Nanobody designs against a Limosilactobacillus CopG domain protein

The target is a ribbon-helix-helix CopG domain-containing protein from Limosilactobacillus, or possibly one domain of it.

Target sequence: MPKQTTIRLPIELTQSVDELAERLGFSRSDIIKTAILRYLLTDRLNDFNETTVGSGNFVRTVIYLNDNLKGYLKQLSSATNTSINALIIYATLKTCDHYSKLLTELGL

Starting nanobody, 118 residues, numbered sequentially along the chain: EVQLVESGGGLVQPGGSLRLSCTASGMTGSILAMGWYRQAPGNQRELAATILNNGFLKYADSVKGRFTISRDKNTVYLQMNSLKPEDTAVYYCHLVSLSSGLTIPQYWGQGTQVTVSS

In silico complex, binder last:
């Protein structure tokens, strides 16, 4: 059963997520879950940097993750001494940067 | 099997320095991170410093400016300067490997005692 997971994203990042989501026909949650899959499961923090973004204002966002994915994020968080929230911010930044560039290159 | 061999602990006076080292062997995968955690009597184990494979560094606030972590291949070092009595603890080498599954294998050394006492 998917479990509710609450995250806090910088408002500036959330705006970028929502813009990308509109271009793709996705929800905000879809973009964030895509980010987790690509940059936390697949790429395993190859370019990780713990980023401070924006003015310090945050938006609460809820996503639903199954027990296996949530367990993996807890392990990654423990192994790197980095909060799950910070890991998701990293992944979401990478996702917005990558896919915004890709869609522009493809004329989408 | 992964083995972590630590050295460099000991007894020093306040203001002194020690250099810890830890060498990993028996790795079957890539290293994501290496670092040092410490545990004083009666306390939980806490991060002292860690270095990720991409060079990203993390330090506990209590050691910033006094401790420097570095890594050369499978060996991680912790240079500890301006040591204080509150740095007294067992220091454990920590290694995080990558795997193909949904697990993040972590390995711990046996620990080396650091005692800062006048």
């Amino acid at each position: 059963m998917p479990k509710q997971t609450t995250i806090r994203l910088p408002i500036e990042l959330t705006q970028s997520v929502d813009e990308l989501a509109e271009r793709l026909g996705f929800s905000r949650s879809d973009i964030i879950k895509t980010a987790i899959l690509r940059y936390l499961l697949t790429d395993r923090l190859n370019d990780f940097n713990e980023t401070t973004v924006g003015s310090g204002n945050f938006v609460r966002t809820v996503i639903y993750l199954n027990d296996n994915l949530k367990g993996y994020l807890k392990q990654l968080s423990s192994a790197t001494n980095t909060s799950i929230n910070a890991l998701i911010i990293y992944a979401t930044l990478k996702t917005c940067d990558h896919y915004s560039k890709l869609l522009t290159e493809l004329g989408l | 099997e992964v083995q972590l061999v630590e050295s460099g602990g000991g007894l020093v006076q306040p203001g002194g320095s020690l250099r810890l080292s830890c060498t990993a062997s028996g790795m079957t995968g890539s290293i994501l991170a290496m670092g040092w955690y410490r545990q004083a009597p009666g306390n939980q184990r806490e991060l002292a410093a860690t270095i990720l494979n991409n060079g990203f560094l993390k330090y506990a606030d209590s050691v910033k400016g006094r401790f420097t972590i570095s890594r050369d291949k499978n060996t991680v070092y912790l240079q500890m300067n301006s040591l204080k009595p509150e740095d007294t603890a067992v220091y454990y080498c920590h290694l995080v490997s990558l795997s193909s599954g949904l697990t993040i294998p972590q390995y711990w050394g046996q620990g080396t005692q650091v005692t800062v006492s006048s």

The site combines a mostly loop segment of the target, L41 to E50, with a helix face running from Y72 to T80 and the adjoining N81 and T82. Initially, the binder's CDR2 loop meets target F48 to E50 and N81, while CDR3 lies against the helix and target R44. All structures and binding outcomes here come from prediction rather than measurement.

1. The edit set N54M+K58H is predicted to underperform the starting design by a wide margin. Beforehand, binder N54 hydrogen-bonds to the backbone of target F48, and binder K58 forms a salt bridge with target E50. The variant cannot be placed reliably. Methionine lacks the amide and histidine is shorter than lysine and mostly neutral, so either edit could remove a CDR2 anchor.

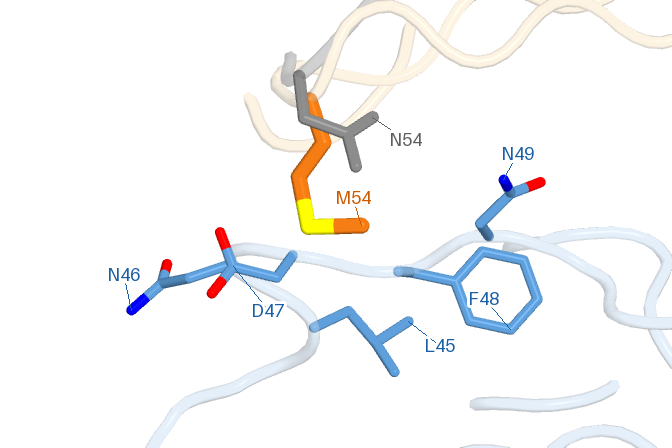
N54M overlaid on the earlier pose near target L45 to N49, with the old side chain gray, the new one orange and target residues blue. Dashes in these pictures mark polar contacts in a single prediction; the text goes by what most predictions agree on, which may be fewer bonds.

2. The binder receives N53S+S99G, and the predicted outcome for binding is a large decline. Binder N53 has no stable contact to lose, and binder S99 bonds to target R44 through its backbone, which glycine retains. No dependable pose emerges, and the old contacts do not explain why.

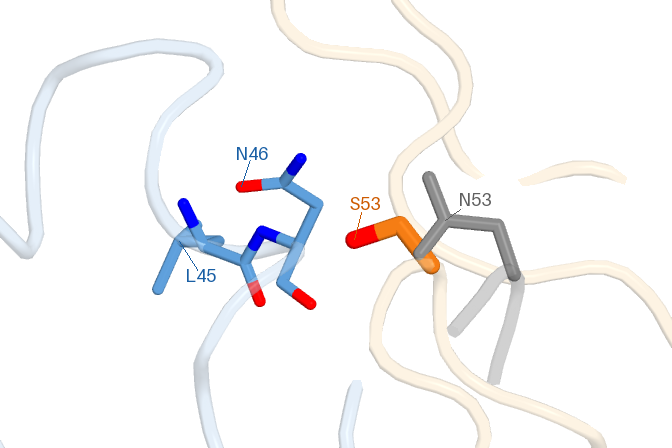
N53S beside target L45 and N46.

3. Predicted affinity after N54G+F56T stands above that of the starting design. Binder G54 now bonds backbone to backbone with target F48. Binder T56 trades aromatic packing across target F48 to E50 for a hydrogen bond to the E50 backbone. Smaller residues may let the two loops fit more closely. Elsewhere, binder L32 gains contact with target L45 and T80, and binder Y37 bonds to target N81, although binder H94 loosens from target A79. Both edits carry forward.

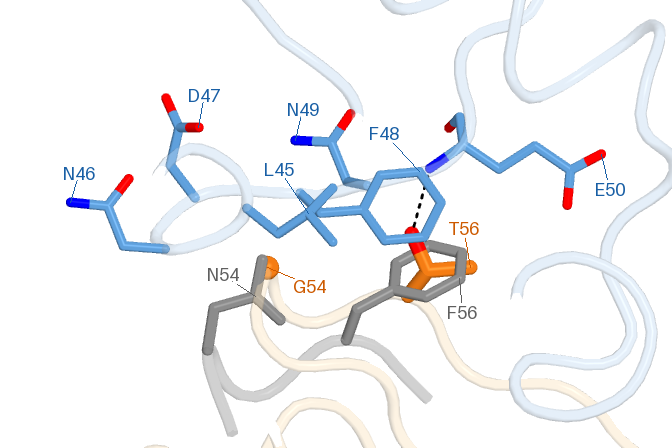
N54G+F56T along target L45 to E50.

4. T56V+V96H is predicted to fall far short of the best design so far. Valine resembles threonine but has no hydroxyl, and binder V56 rests against target N49 without the bond to E50. Binder H96 still meets target A79. The missing bond may contribute, as may the loss of binder Y37's bond to target N81.

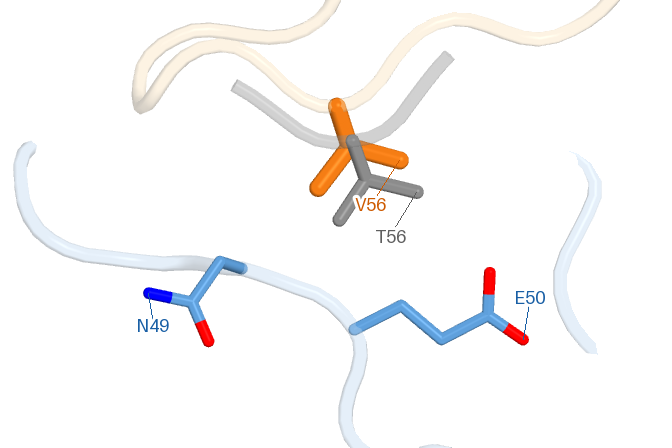
T56V beside target N49 and E50.

5. The binder is changed by L32Y+K58H+H94I+I104F, and modelled binding declines sharply. No trustworthy pose results. Binder L32 previously sits against target L45 and T80, and binder I104 against target Y72, Q75 and L76, where aromatic rings may be too bulky. The lysine that pairs with target E50 also goes, whereas binder H94 has little contact to lose.

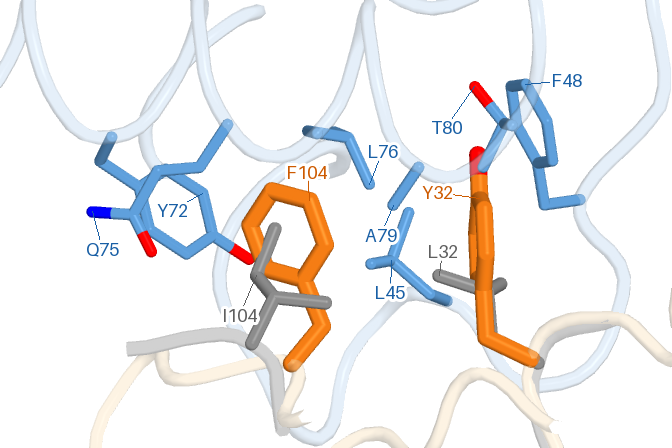
I104F+L32Y overlaid on the earlier pose, with target L45, F48, Y72, Q75, L76, A79 and T80.

6. Computed affinity after L32V+N53L+V96I+L98E stands far below that of the best design so far. The variant's placement is uncertain. Leucine cannot reproduce binder N53's side-chain bonds to the backbone of target L45 and N46. Glutamate brings a charge where binder L98 lies against target T42 and L45. Either mismatch could matter.

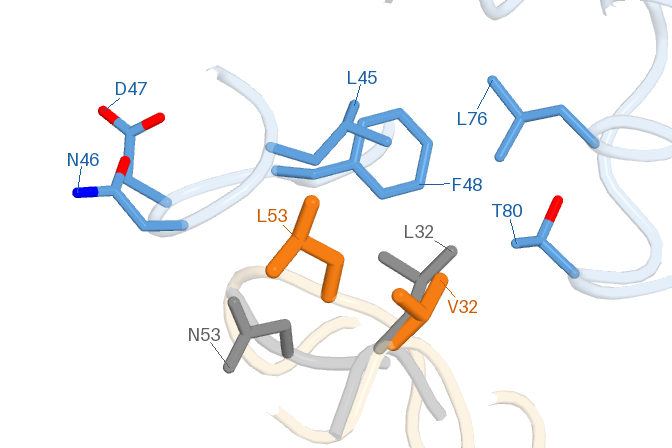
L32V+N53L overlaid on the earlier pose, with target L45 to F48, L76 and T80.

7. The set L32I+T56P+S99G+L102R is expected to underperform the best design so far substantially. It yields no reliable complex. Proline removes binder T56's hydroxyl bond to target E50 and constrains the loop, while arginine replaces the nonpolar binder L102 against target Y72. These plausible costs cannot be separated from the other edits.

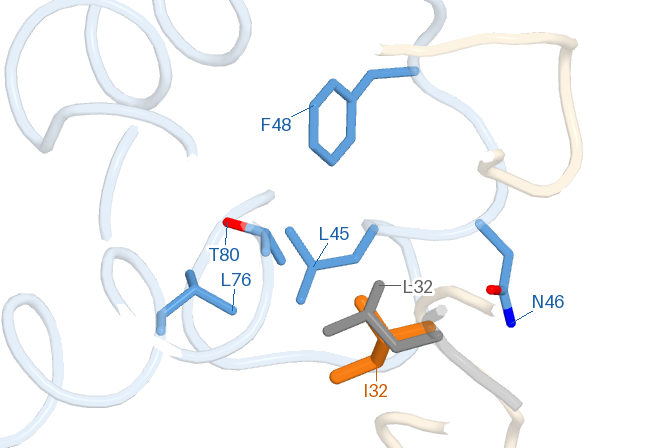
L32I among target L45, N46, F48, L76 and T80.

8. The binder takes T56N+K58Q+L98N+I104A, with a steep decline in predicted binding. The pose shifts. Binder Q58 bonds to target T80 and T82 but offers E50 no salt bridge, and binder A104 keeps target Q75 while losing Y72 and L76. Binder N56 and N98 move to target F48 and R44, respectively. The new polar contacts apparently do not repay the lost charge pairing and hydrophobic cover.

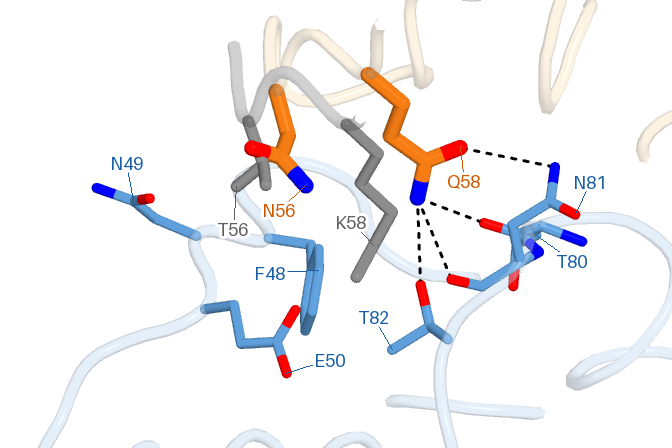
K58Q+T56N with target F48 to E50 and T80 to T82.

9. Modelled affinity after N53S+I104V exceeds that of the best design so far. Binder S53 retains the bonds to the backbone of target L45 and N46 and adds one to F48, suggesting that a short hydroxyl side chain suits this loop. Binder V104 still covers target Y72, Q75 and L76, though its backbone bond to Q75 disappears. Both edits are kept, and neither can be credited alone.

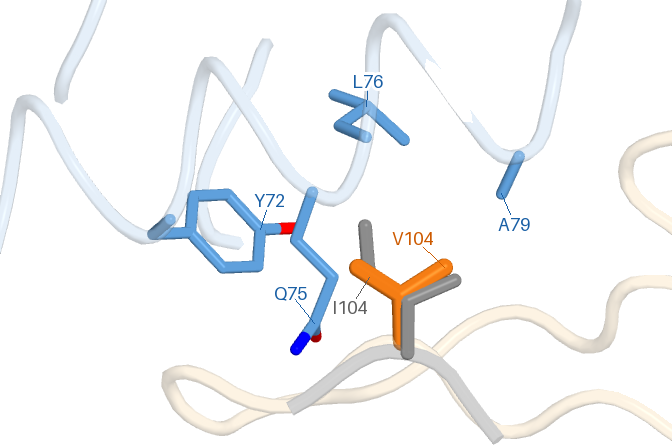
I104V facing target Y72, Q75, L76 and A79.

10. G55F+T56R+V96M+S99Y is predicted to trail the best design so far by a wide margin. Every edit enlarges a side chain, and no pose is well supported. Binder G55 and T56 previously hydrogen-bond to target N49, with T56 also reaching the backbone of target E50. Bulky replacements may prevent that close approach.

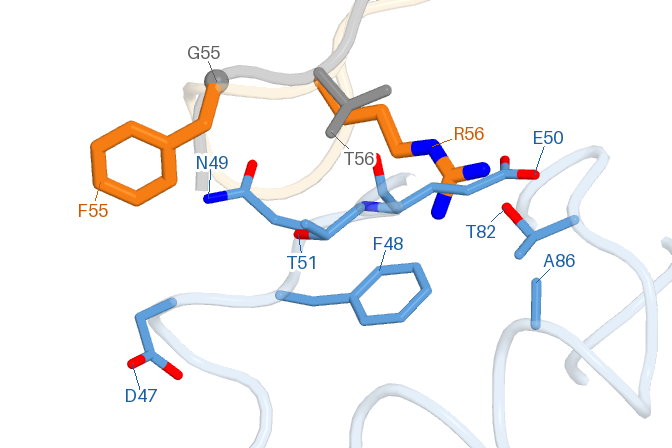
T56R+G55F overlaid on the earlier pose, with target D47 to T51, T82 and A86.

11. The binder receives L32I+L57T+V96L+L98S, and the predicted outcome for binding is an improvement. Binder I32 keeps target L45 and exchanges F48 and T80 for T42. The smaller binder S98 also meets target T42, giving up D43, L45 and N46. Binder L96 stays on target A79, binder T57 makes no lasting contact, and binder T50 gains target N81. Repacking around target T42 may help, but the contacts single out no cause. All four edits carry forward.

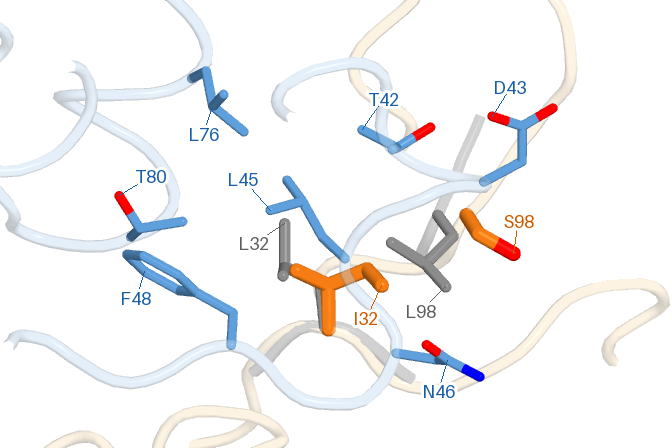
L32I+L98S with target T42, D43, L45, N46, F48, L76 and T80.

12. Expected affinity after S98Y+L102I lies far below that of the best design so far. Binder Y98 touches target T42 and D43, and binder I102 remains on target Y72. However, the backbone bond between binder S99 and target D43 is lost, so the larger ring or the altered branching may displace CDR3.

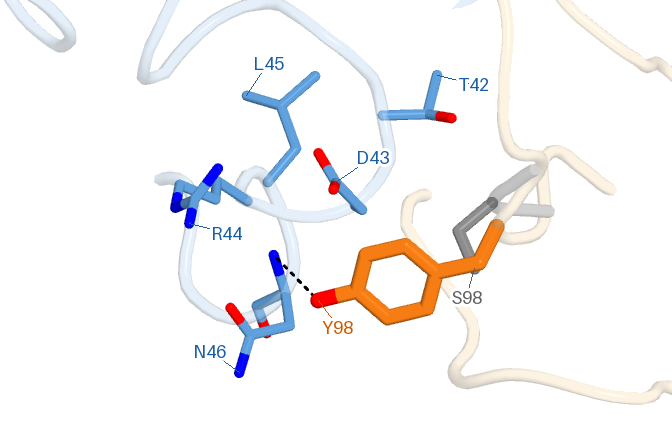
S98Y beside target T42 to N46.

13. S98T+T103L is predicted to underperform the best design so far. Binder T98 still meets target T42, and binder position 103 only grazes the target with either residue. Binder S99 again loses its bond to target D43, and binder T50 leaves target N81. The cost therefore seems indirect.

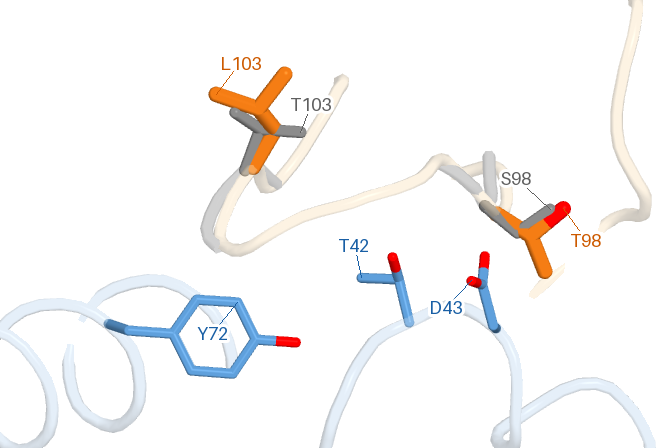
S98T+T103L with target T42, D43 and Y72.

14. The binder is changed by T56V+K58H, and computed binding drops steeply. The complex cannot be modelled with confidence. The edits remove both the hydroxyl that bonds to target N49 and E50 and the positive charge that pairs with E50, probably undermining CDR2's hold.

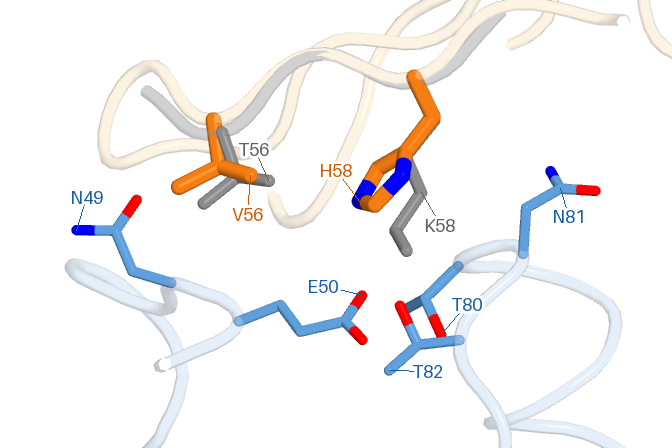
K58H+T56V overlaid on the earlier pose, with target N49, E50 and T80 to T82.

15. Predicted affinity after S30L+K58S stands far below that of the best design so far. No convincing pose is found. Binder S30 only brushes target N46, whereas binder K58 pairs with target E50 and lies along N81 and T82. Serine has neither lysine's reach nor its charge, making K58S the likelier, though unisolated, cause.

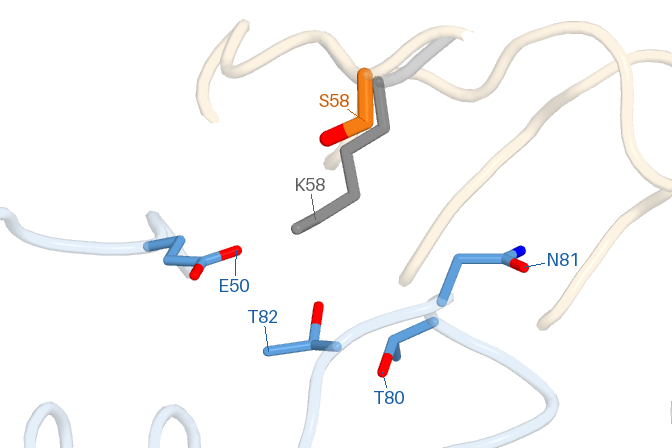
K58S overlaid on the earlier pose, with target E50 and T80 to T82.

16. G54L+S99Y is expected to perform far worse than the best design so far. The binder adopts a different pose, with its L54 on target E19, R23 and S100 and its Y99 on target Y90. The replaced residues both bond through their backbones to the original site, where larger side chains may not fit.

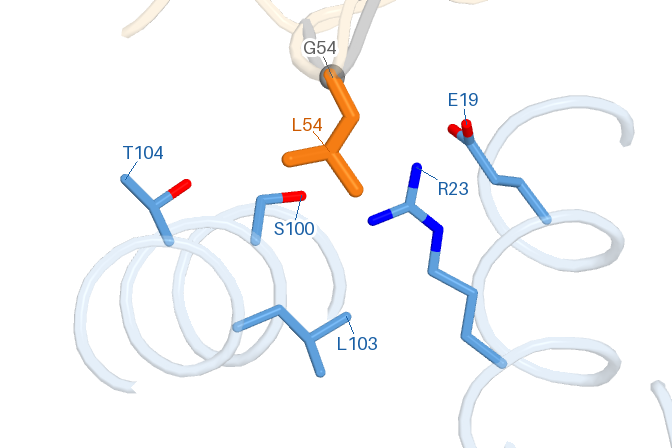
G54L with the old binder overlaid on the new pose, near target E19, R23, S100, L103 and T104.

17. The binder takes A33L+L102I, and the modelled outcome for binding is a decline. Binder L33 reaches target T80, but binder L52 loses that same contact, and binder I32 and T50 leave target T42 and N81. Binder I102 keeps target Y72. The added leucine may crowd its neighbours, although an effect of L102I cannot be excluded.

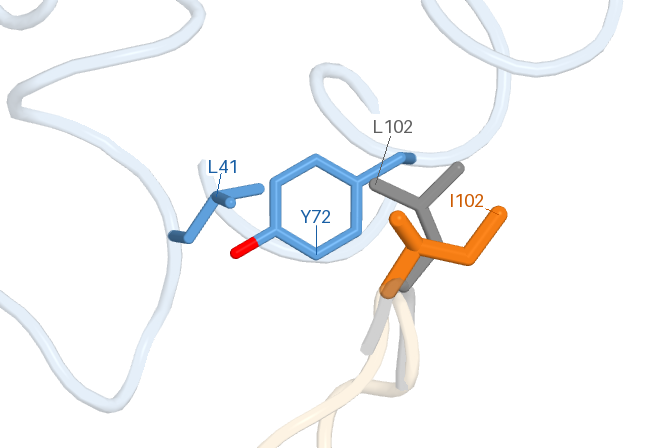
L102I beside target L41 and Y72.

18. Computed affinity after T56F+V104I falls far below that of the best design so far. The pose is unresolved. Phenylalanine cannot make binder T56's hydroxyl bonds to target N49 and E50, and isoleucine adds bulk against target Y72, Q75 and L76. Both edits restore starting residues, which suggests that their fit depends on the surrounding sequence.

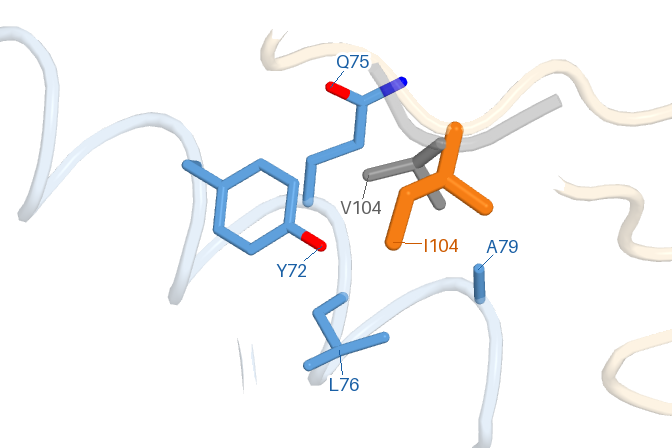
V104I facing target Y72, Q75, L76 and A79.

The best design overall is design 11, which carries L32I+N53S+N54G+F56T+L57T+V96L+L98S+I104V. It is predicted to bind far better than the starting nanobody, and its interface is modelled with confidence.

Final sequence: EVQLVESGGGLVQPGGSLRLSCTASGMTGSIIAMGWYRQAPGNQRELAATILSGGTTKYADSVKGRFTISRDKNTVYLQMNSLKPEDTAVYYCHLLSSSSGLTVPQYWGQGTQVTVSS

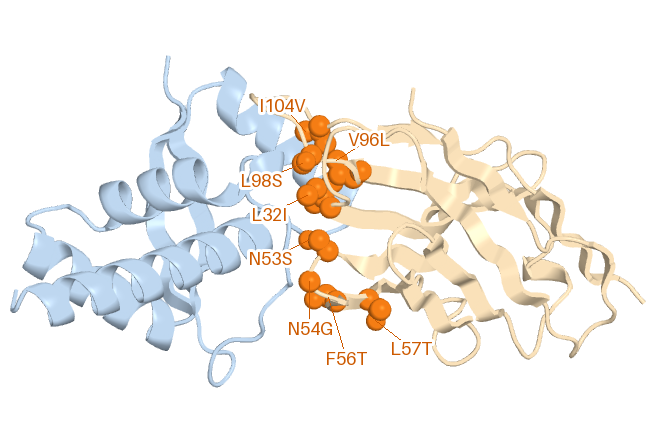
The whole final complex, with the target pale blue, the binder pale orange and side chains that differ from the start as orange spheres.

Against the target loop from L45 to E50, the predictions favor a compact, hydrogen-bonding CDR2: hydroxyl side chains at binder 53 and 56, with glycines between them. They also favor lysine at binder 58, long enough to lie along target N81 and T82 while pairing with E50. The target helix is best served by aliphatic residues, with binder L96 on target A79, binder L102 on target Y72, and binder V104 across target Y72, Q75 and L76. Near target T42 and D43, the preferred binder has I32 and small serines at 98 and 99.

The predictions disfavor designs that replace binder K58 or T56, or add bulk at binder 54, 55, 98 or 99. Because every design changes several residues at once, these preferences are inferred from combinations rather than established one position at a time.